The target is a Ryanodine receptor Ryr domain-containing protein from Mycobacteriaceae.

Target sequence: MWSGPVEPIAQAIHERWRSAQIAAGKPAPSWQELDESRRESSRDQARDIPAKLRAVGCDIAPLDRTRANDFAFADEEVERLASAEHARWVRERTADGWTPGDKDAARKTTPYLVPFEELPAEIADYDRDAVREIPRLLASVGLRVVRGRTPTLAP

Starting minibinder sequence: MTLEEAERLFAEVMGEDAPALYEFMVEALEKGGGSLSPETRERVRERFRDAARRRGRPDLSEEELDALFRYARRIALGAILND

Here is the predicted structure of the unmutated complex.
């Protein structure tokens, strides 16, 4: 099993979010400026990527600079992994004390603690987009997605 | 269209109009419970066309409008869901 460094992947997740916020004219903290709970949120997302890939018969390998890196998930794979990503987010929020309710960060309430199938279309599409970006996210840290690898049995 | 291509297109089309569109998208998504009405979606597309015309790009294709919309939605939802 490829266990890759969680920290670089988590930092890349944060930096992609930060770049988007800055492009929209919003300040966003650097990785070093985050408190530990915010860094742990990105680490949780990063740690789940290998499990997602294995669920669809994929794995992680070092980026091969001699070949094009054009991996894309099939649509049915995207649906399955988007559902898994939403479930991960729900578990994370619940563990951090969030409960159902109108969006209010100070009270830790959000209307999206529902099954993936009950999400509004735009929210479900956000999860699909996150899944589709996994190959490029991994490429930014020198990794790539591969198909058909069988994990080595544990020693 | 790749996310990187969409990001470049968004910066080129929106320029200094990006913060206002972002605020509009966040407010609309929150008031709509995570959904956008057809009227609101068309108002967003009109904002892209207006900004593009100001920057010498009067004829965005449907593919370009869709990419811009998805990218703007992604930014707004990133704030709503992860901030």
């Amino acid at each position: 099993m490829w266990s890759g460094p969680v920290e670089p992947i988590a930092q890349a997740i944060h930096e992609r979010w930060r770049s988007a916020q800055i492009a929209a004219g919003k300040p966003a903290p650097s990785w070093q400026e985050l408190d530990e709970s915010r860094r742990e949120s990105s680490r949780d997302q990063a740690r789940d990527i290998p499990a997602k890939l294995r669920a669809v018969g994929c794995d992680i390998a070092p980026l091969d600079r001699t070949r094009a890196n054009d991996f894309a998930f099939a649509d049915e794979e995207v649906e399955r992994l988007a559902s898994a990503e939403h479930a991960r987010w729900v578990r994370e929020r619940t563990a951090d004390g969030w409960t159902p309710g109108d969006k209010d960060a100070a009270r830790k309430t959000t209307p999206y603690l529902v099954p993936f199938e009950e999400l509004p279309a735009e929210i479900a599409d956000y999860d699909r987009d996150a899944v589709r970006e996994i190959p490029r996210l991994l490429a930014s840290v020198g990794l790539r997605v591969v198909r058909g690898r069988t994990p080595t049995l544990a020693p | 269209m790749t996310l990187e291509e969409a990001e470049r297109l968004f910066a080129e089309v929106m320029g200094e109009d990006a913060p206002a569109l972002y605020e509009f998208m966040v407010e609309a998504l929150e008031k709509g419970g995570g959904s956008l009405s057809p009227e609101t979606r068309e108002r967003v597309r009109e904002r892209f066309r207006d900004a593009a015309r100001r920057r010498g790009r009067p004829d965005l294709s449907e593919e370009e409008l869709d990419a811009l919309f998805r990218y703007a939605r992604r930014i707004a939802l990133g704030a709503i869901l992860n901030d």

All structures and binding effects here are predicted by computer, not measured in a lab.

Problem: How does A79F affect the binder's recognition of the target?

Solution: Predicted recognition improves. In the binder's fourth helix, A79 only grazes target W17 and Q21, whereas phenylalanine rests against target A20, Q21, A24 and K26. The ring probably covers a surface that a methyl group cannot reach. Elsewhere, binder E7 and E30 gain salt bridges to target R136 and K103, respectively, while binder R41 loses its bridge to target E122. This mutant becomes the baseline.

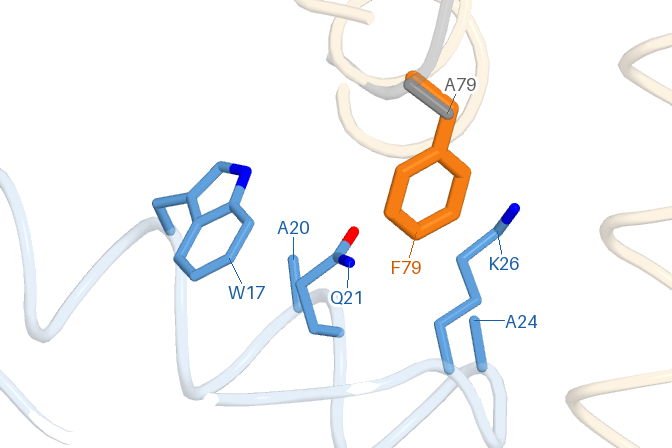
A79F, with the old side chain in gray, the new one in orange, and target W17, A20, Q21, A24 and K26 in blue. Dashes in these pictures mark polar contacts in a single prediction; the discussion ignores those that don't recur across predictions.

Problem: Would one expect the L3R and D83K mutant to bind better or worse than the baseline?

Solution: Far weaker binding is expected. In the first helix, L3 lies against target E133, but arginine ends up near the similarly positive target R16. At the binder's tail, D83K gives up a salt bridge with target K103 for one with E85, plus contacts with target W17, W89 and Y126. Binder E7 and R70 also lose their bridges. The added positive charge may unsettle the interface, though either change could be responsible. Neither is kept.

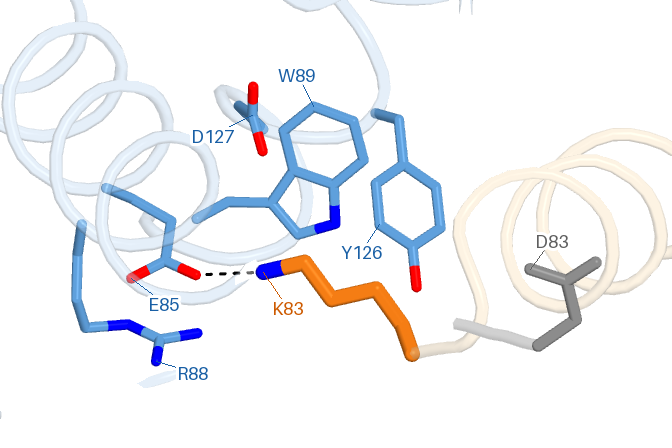
D83K, with the old binder laid onto the new pose, near target E85, W89 and Y126.

Problem: What does E4Y do to binding?

Solution: Predicted binding is essentially unchanged. Glutamate and tyrosine at this first-helix position both lean on target R136, so the ring seems to add little to an existing contact. The baseline keeps E4.

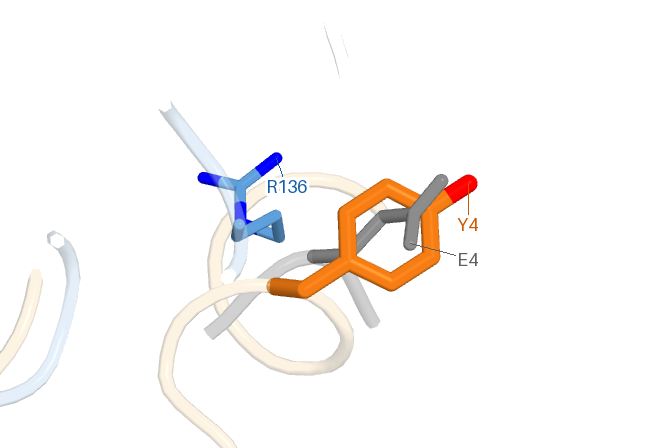
E4Y beside target R136.

Problem: What effect do G33I and R74L together have on recognition?

Solution: Modelled recognition looks much the same. The binder's loop residue G33 hardly reaches target Y112 and P120, while isoleucine settles against target P111 and Y112. In the fourth helix, R74L keeps contact with target Y126, loses it with D129, and removes a positive charge near target R16. Binder S35 also loses its hydrogen bond to target E122. Gains and losses may cancel, and the baseline stays.

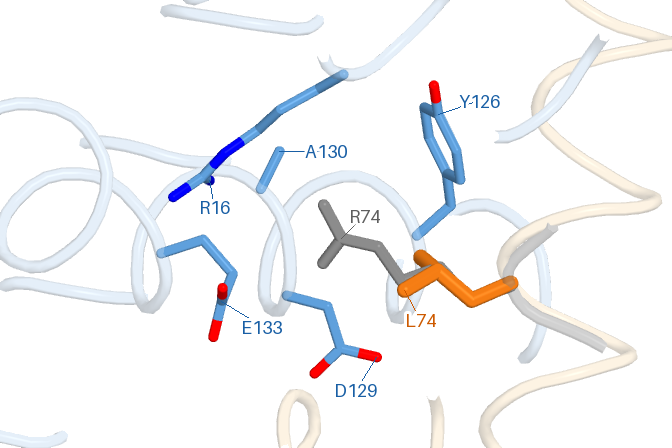
R74L among target R16, Y126, D129 and E133.

Problem: Should we anticipate stronger or weaker binding from L3F with R74N?

Solution: Stronger binding is anticipated. Binder F3 keeps leucine's contact with target E133 and extends to D129. Binder N74 still touches target Y126, no longer touches D129, and carries no charge to repel target R16. Broader packing and reduced repulsion are both plausible reasons, but neither change is tested alone. Both join A79F in the baseline.

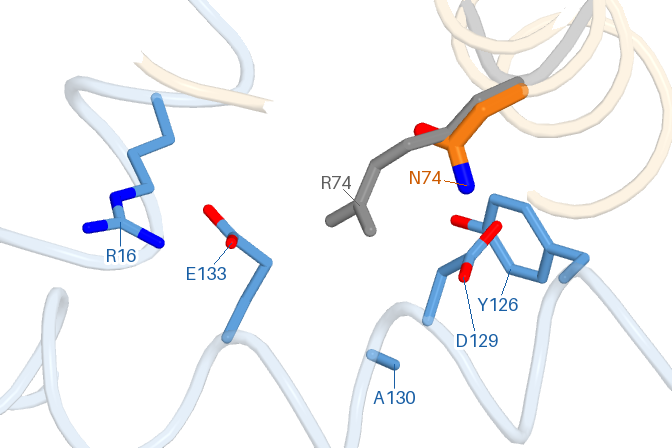
R74N among target R16, Y126, D129 and E133.

Problem: What consequence do E7M and D83Q have for binding?

Solution: Predicted binding becomes much weaker. E7, in the binder's first helix, forms a salt bridge with target R136, whereas methionine finds no lasting partner. At the tail, glutamine preserves the backbone hydrogen bond to target R93 but turns the bridge with target K103 into a hydrogen bond. Binder I80 loses its backbone bond to that lysine too. Removing acids that face basic target residues probably hurts, even though binder E4 takes over the bridge to R136. Both changes are dropped.

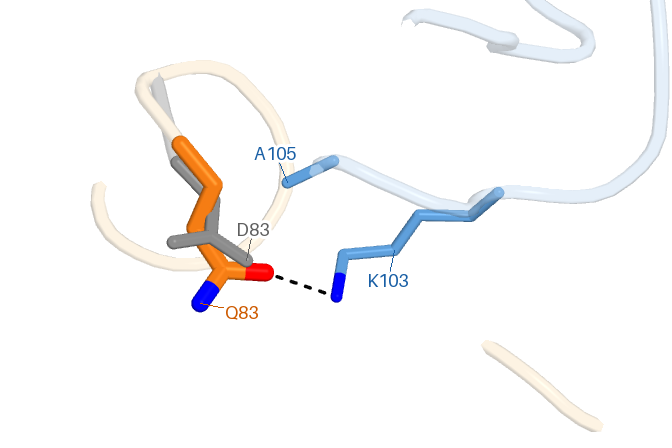
D83Q beside target K103 and A105.

Problem: How does recognition respond to E30D?

Solution: It is predicted to stay about level. The shorter acid in the second helix still forms a salt bridge with target K103 and now also lies against it. Binder I80 swaps its backbone bond to that lysine for packing, and binder F79 loses touch with target Q21. Either acid apparently serves, and the baseline retains E30.

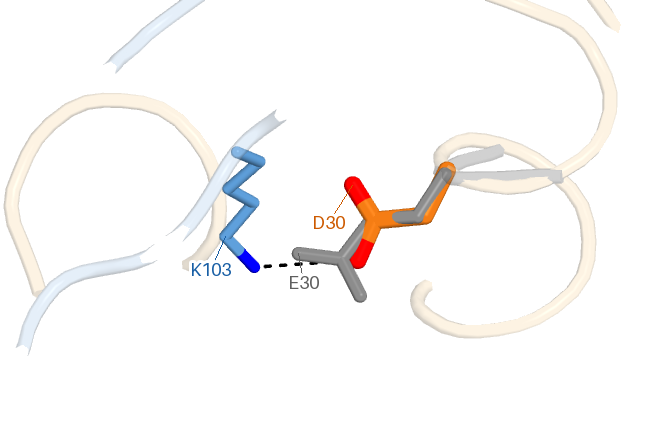
E30D beside target K103.

Problem: Would the R54K and I75A mutant be expected to bind differently from the baseline?

Solution: Yes, weaker binding is expected. Position 54, in the binder's third helix, has no persistent target contact with either side chain. In the fourth helix, A75 still meets target A20 and adds a backbone hydrogen bond to Q21, but offers less nonpolar surface than isoleucine. The first helix's contacts also rearrange, with binder E4 and E7 leaving target R136. Location makes I75A the likelier cause, though this pair cannot prove it. Neither change is kept.

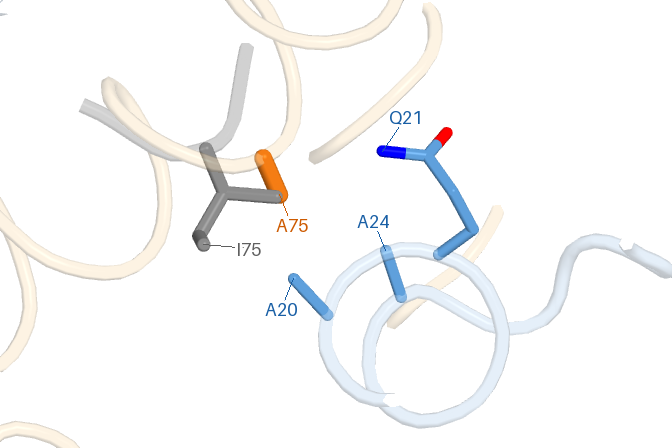
I75A near target A20, Q21 and A24.

Problem: What happens to binding with R73T and L77S?

Solution: Computed binding becomes far weaker. In the baseline's fourth helix, R73 rests on target E122 and forms a salt bridge with D125, while L77 sits against target E122 and Y126. The mutant cannot be placed reliably on the target, so its contacts are unknown. Short polar side chains presumably fail to replace the charge pairing and hydrophobic packing, but their separate costs are unclear. The baseline stands.

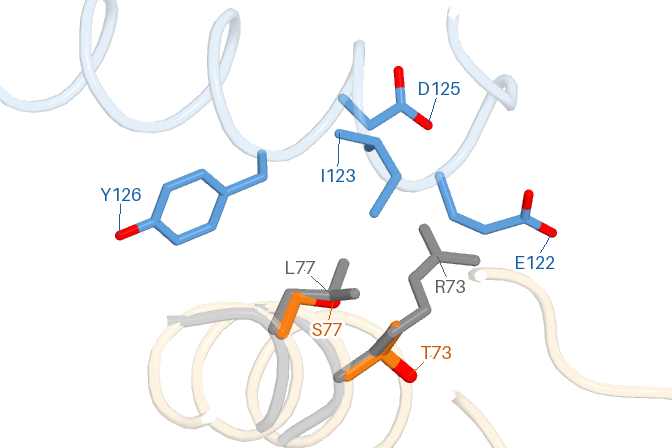
R73T and L77S, with the mutant laid onto the baseline's pose, near target E122, I123, D125 and Y126.

Problem: How does I75A on its own affect recognition?

Solution: Predicted recognition suffers. Alanine again keeps the contact with target A20 and adds a backbone bond to Q21. Again binder E4 and E7 leave target R136, and binder P19 leaves target A24. New contacts, including binder E7 with target S19 and binder F10 with target A23, do not appear to compensate. So I75A is costly without R54K, perhaps because a larger side chain helps seat the binder. I75 stays.

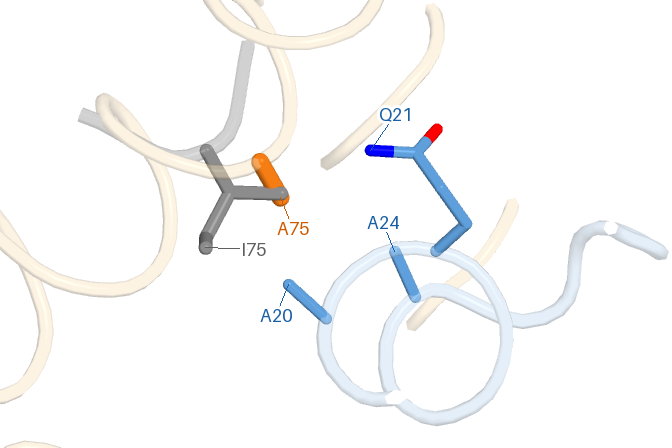
I75A alone, with target A20, Q21 and A24.

Problem: Would one anticipate tighter or looser binding from R70E?

Solution: Much looser binding is anticipated. R70, in the fourth helix, forms a salt bridge with target D129 while sitting near the positive R132. Glutamate might seem a partner for that target arginine, but it makes no stable target contact. Binder F3 also loses target D129, and binder E7 loses its bridge to target R136. A likely explanation is that the acidic surface around D129 repels the new negative charge. The change is discarded.

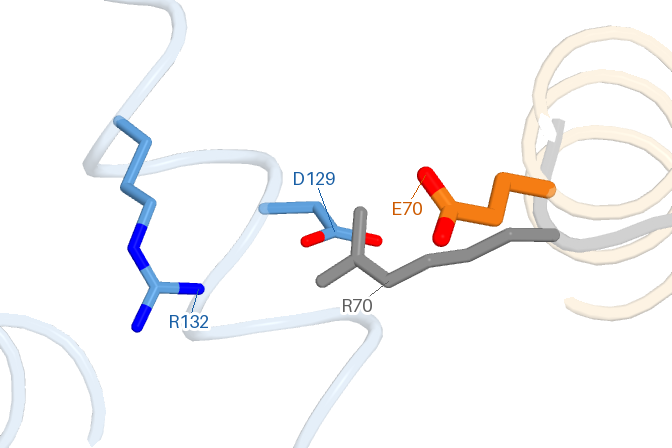
R70E near target D129 and R132.

Problem: What do L81Y and N82V mean for binding?

Solution: Predicted binding hardly moves. At the end of the fourth helix, Y81 retains leucine's packing against target W89, Y112, I123 and Y126, and trades backbone bonds to target W89 and R93 for hydrogen bonds to H86 and D127. Binder V82 loses asparagine's hydrogen bond to target Y126, but nestles against target W89 and Y126 and bonds to R93 through its backbone. The bridge from binder E30 to target K103 disappears. This looks like an even exchange, and the baseline is unaltered.

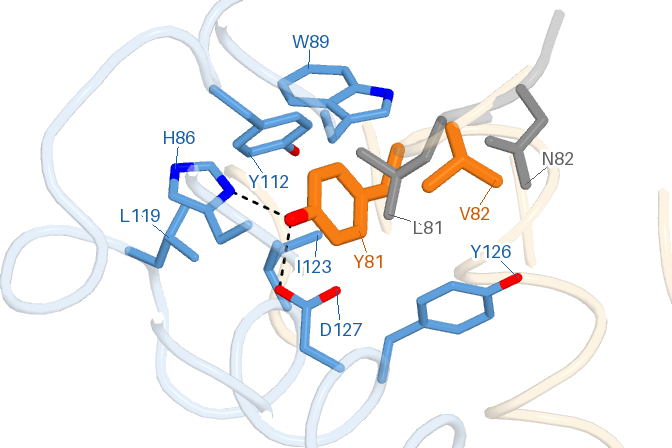
L81Y and N82V among target H86, W89, Y112, I123, Y126 and D127.

Problem: How well does the binder recognise the target with R70L and I75V?

Solution: About as well as the baseline, by prediction. Binder L70 has no regular target contact, giving up both the attraction to target D129 and the repulsion from R132. Binder V75 only brushes target A20, where isoleucine packs. Although two changes are involved, this suggests that the bridge at position 70 is dispensable and that R70E suffers mainly from its negative charge. Neither change is adopted.

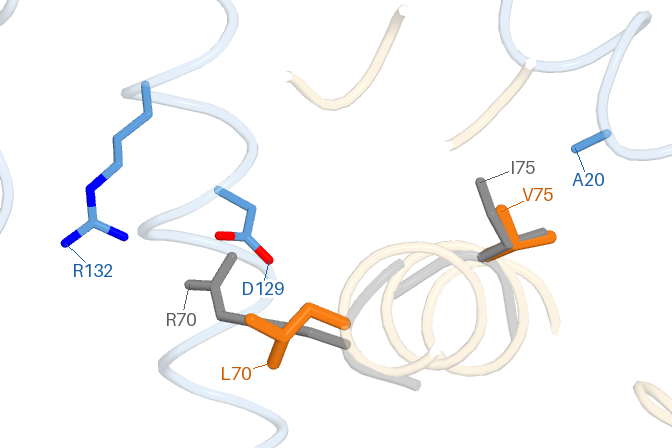
R70L and I75V with target A20, D129 and R132.

Problem: How would one expect the N74F and F79A mutant to compare with the baseline?

Solution: One would expect weaker binding. Binder F74 reaches beyond asparagine's contact with target Y126 to D129, A130 and E133. Meanwhile, F79A abandons the packing against target A20, A24 and K26 and leaves only a glancing touch on Q21. Given the earlier result for A79F alone, losing that ring probably outweighs anything gained at position 74. The baseline keeps N74 and F79.

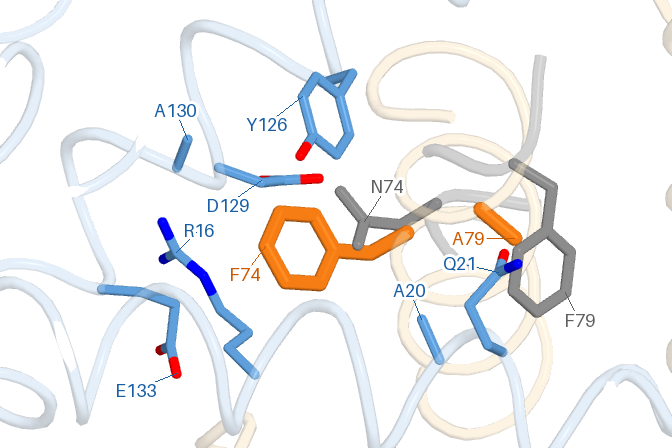
N74F and F79A with target A20, Q21, Y126, D129, A130 and E133.

Problem: What consequence does Y71F have for binding?

Solution: Modelled binding becomes much weaker. Neither ring at this fourth-helix position makes sustained contact with the target, so the contacts do not explain the result. The missing hydroxyl might support the binder's own structure, but that is a guess. Y71 stays.

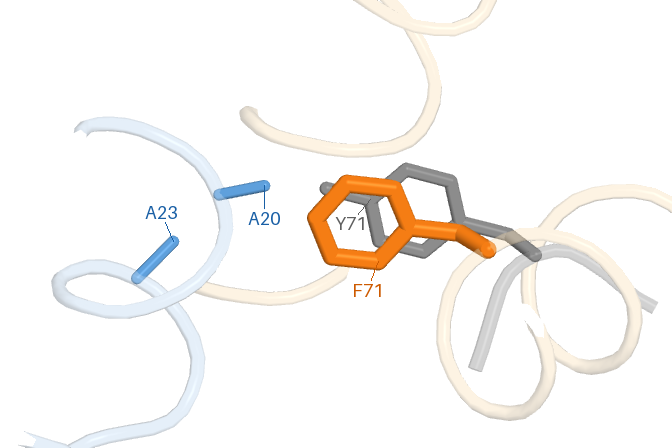
Y71F with target A20 and A23.

Problem: What is the effect of A11E on recognition?

Solution: Predicted recognition is essentially the same. Neither alanine nor glutamate at this first-helix position engages the target consistently, which may be why the added charge is tolerated. The baseline keeps A11.

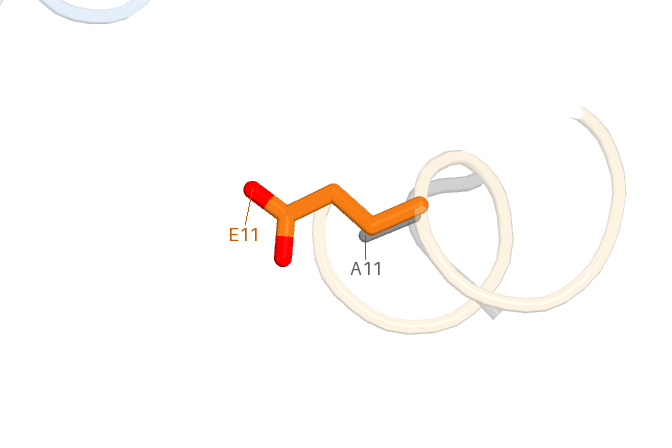
A11E, with no target residue near enough to draw.

Problem: Should the L36K and F79N mutant bind more or less well than the baseline?

Solution: It is expected to bind far less well. Binder loop position 36 only skims target E122, whether leucine or lysine. Binder N79 forms a hydrogen bond with target Q21 but loses the ring's broad packing. Beside the loop change, binder G34 and S35 lose their hydrogen bonds to target Y112 and E122, respectively. The missing ring and a disturbed loop may both contribute, and neither change is kept.

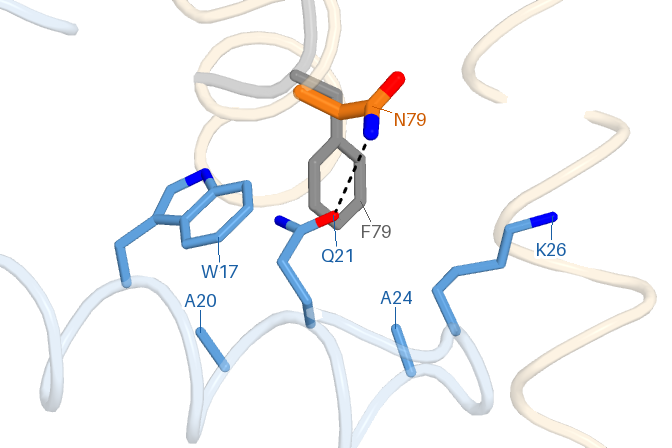
F79N among target W17, A20, Q21, A24 and K26.

The best design overall carries L3F, R74N and A79F. It is predicted to bind far better than the starting design, and its interface is modelled with confidence.

Final sequence: MTFEEAERLFAEVMGEDAPALYEFMVEALEKGGGSLSPETRERVRERFRDAARRRGRPDLSEEELDALFRYARNIALGFILND

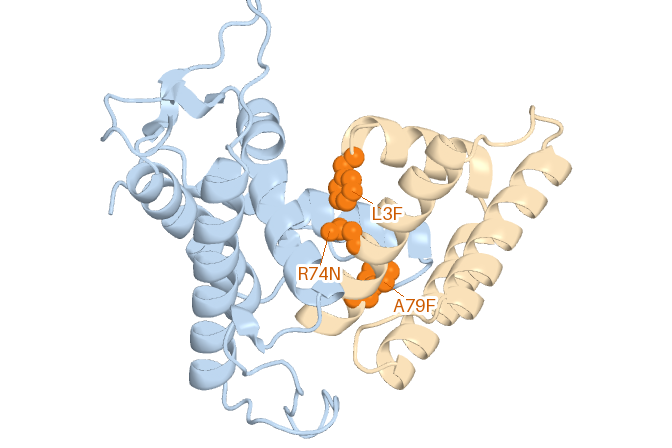
The final complex, with the target in pale blue, the binder in pale orange, and the side chains of L3F, R74N and A79F as orange spheres.

The predictions favor an interface carried by the binder's fourth helix. The clearest preference is for phenylalanine at 79, covering target A20, Q21, A24 and K26, supported by a side chain larger than alanine at 75. Binder L77 and L81 supply hydrophobic packing around target Y126, and binder R73 pairs with target D125. Phenylalanine at binder position 3 and neutral asparagine at 74 are favored as a pair. Around this core, acids at binder positions 7, 30 and 83 meet target R136 and K103.

The predictions argue against a small or polar residue at binder position 79, alanine at 75, glutamate at 70 and phenylalanine in place of Y71. They also disfavor the paired changes that put short polar residues at 73 and 77, neutralise 7 and 83, or make 3 and 83 positive. Extra contacts alone often bring no predicted gain, so the favored binder adds packing while keeping its charges matched to the target's.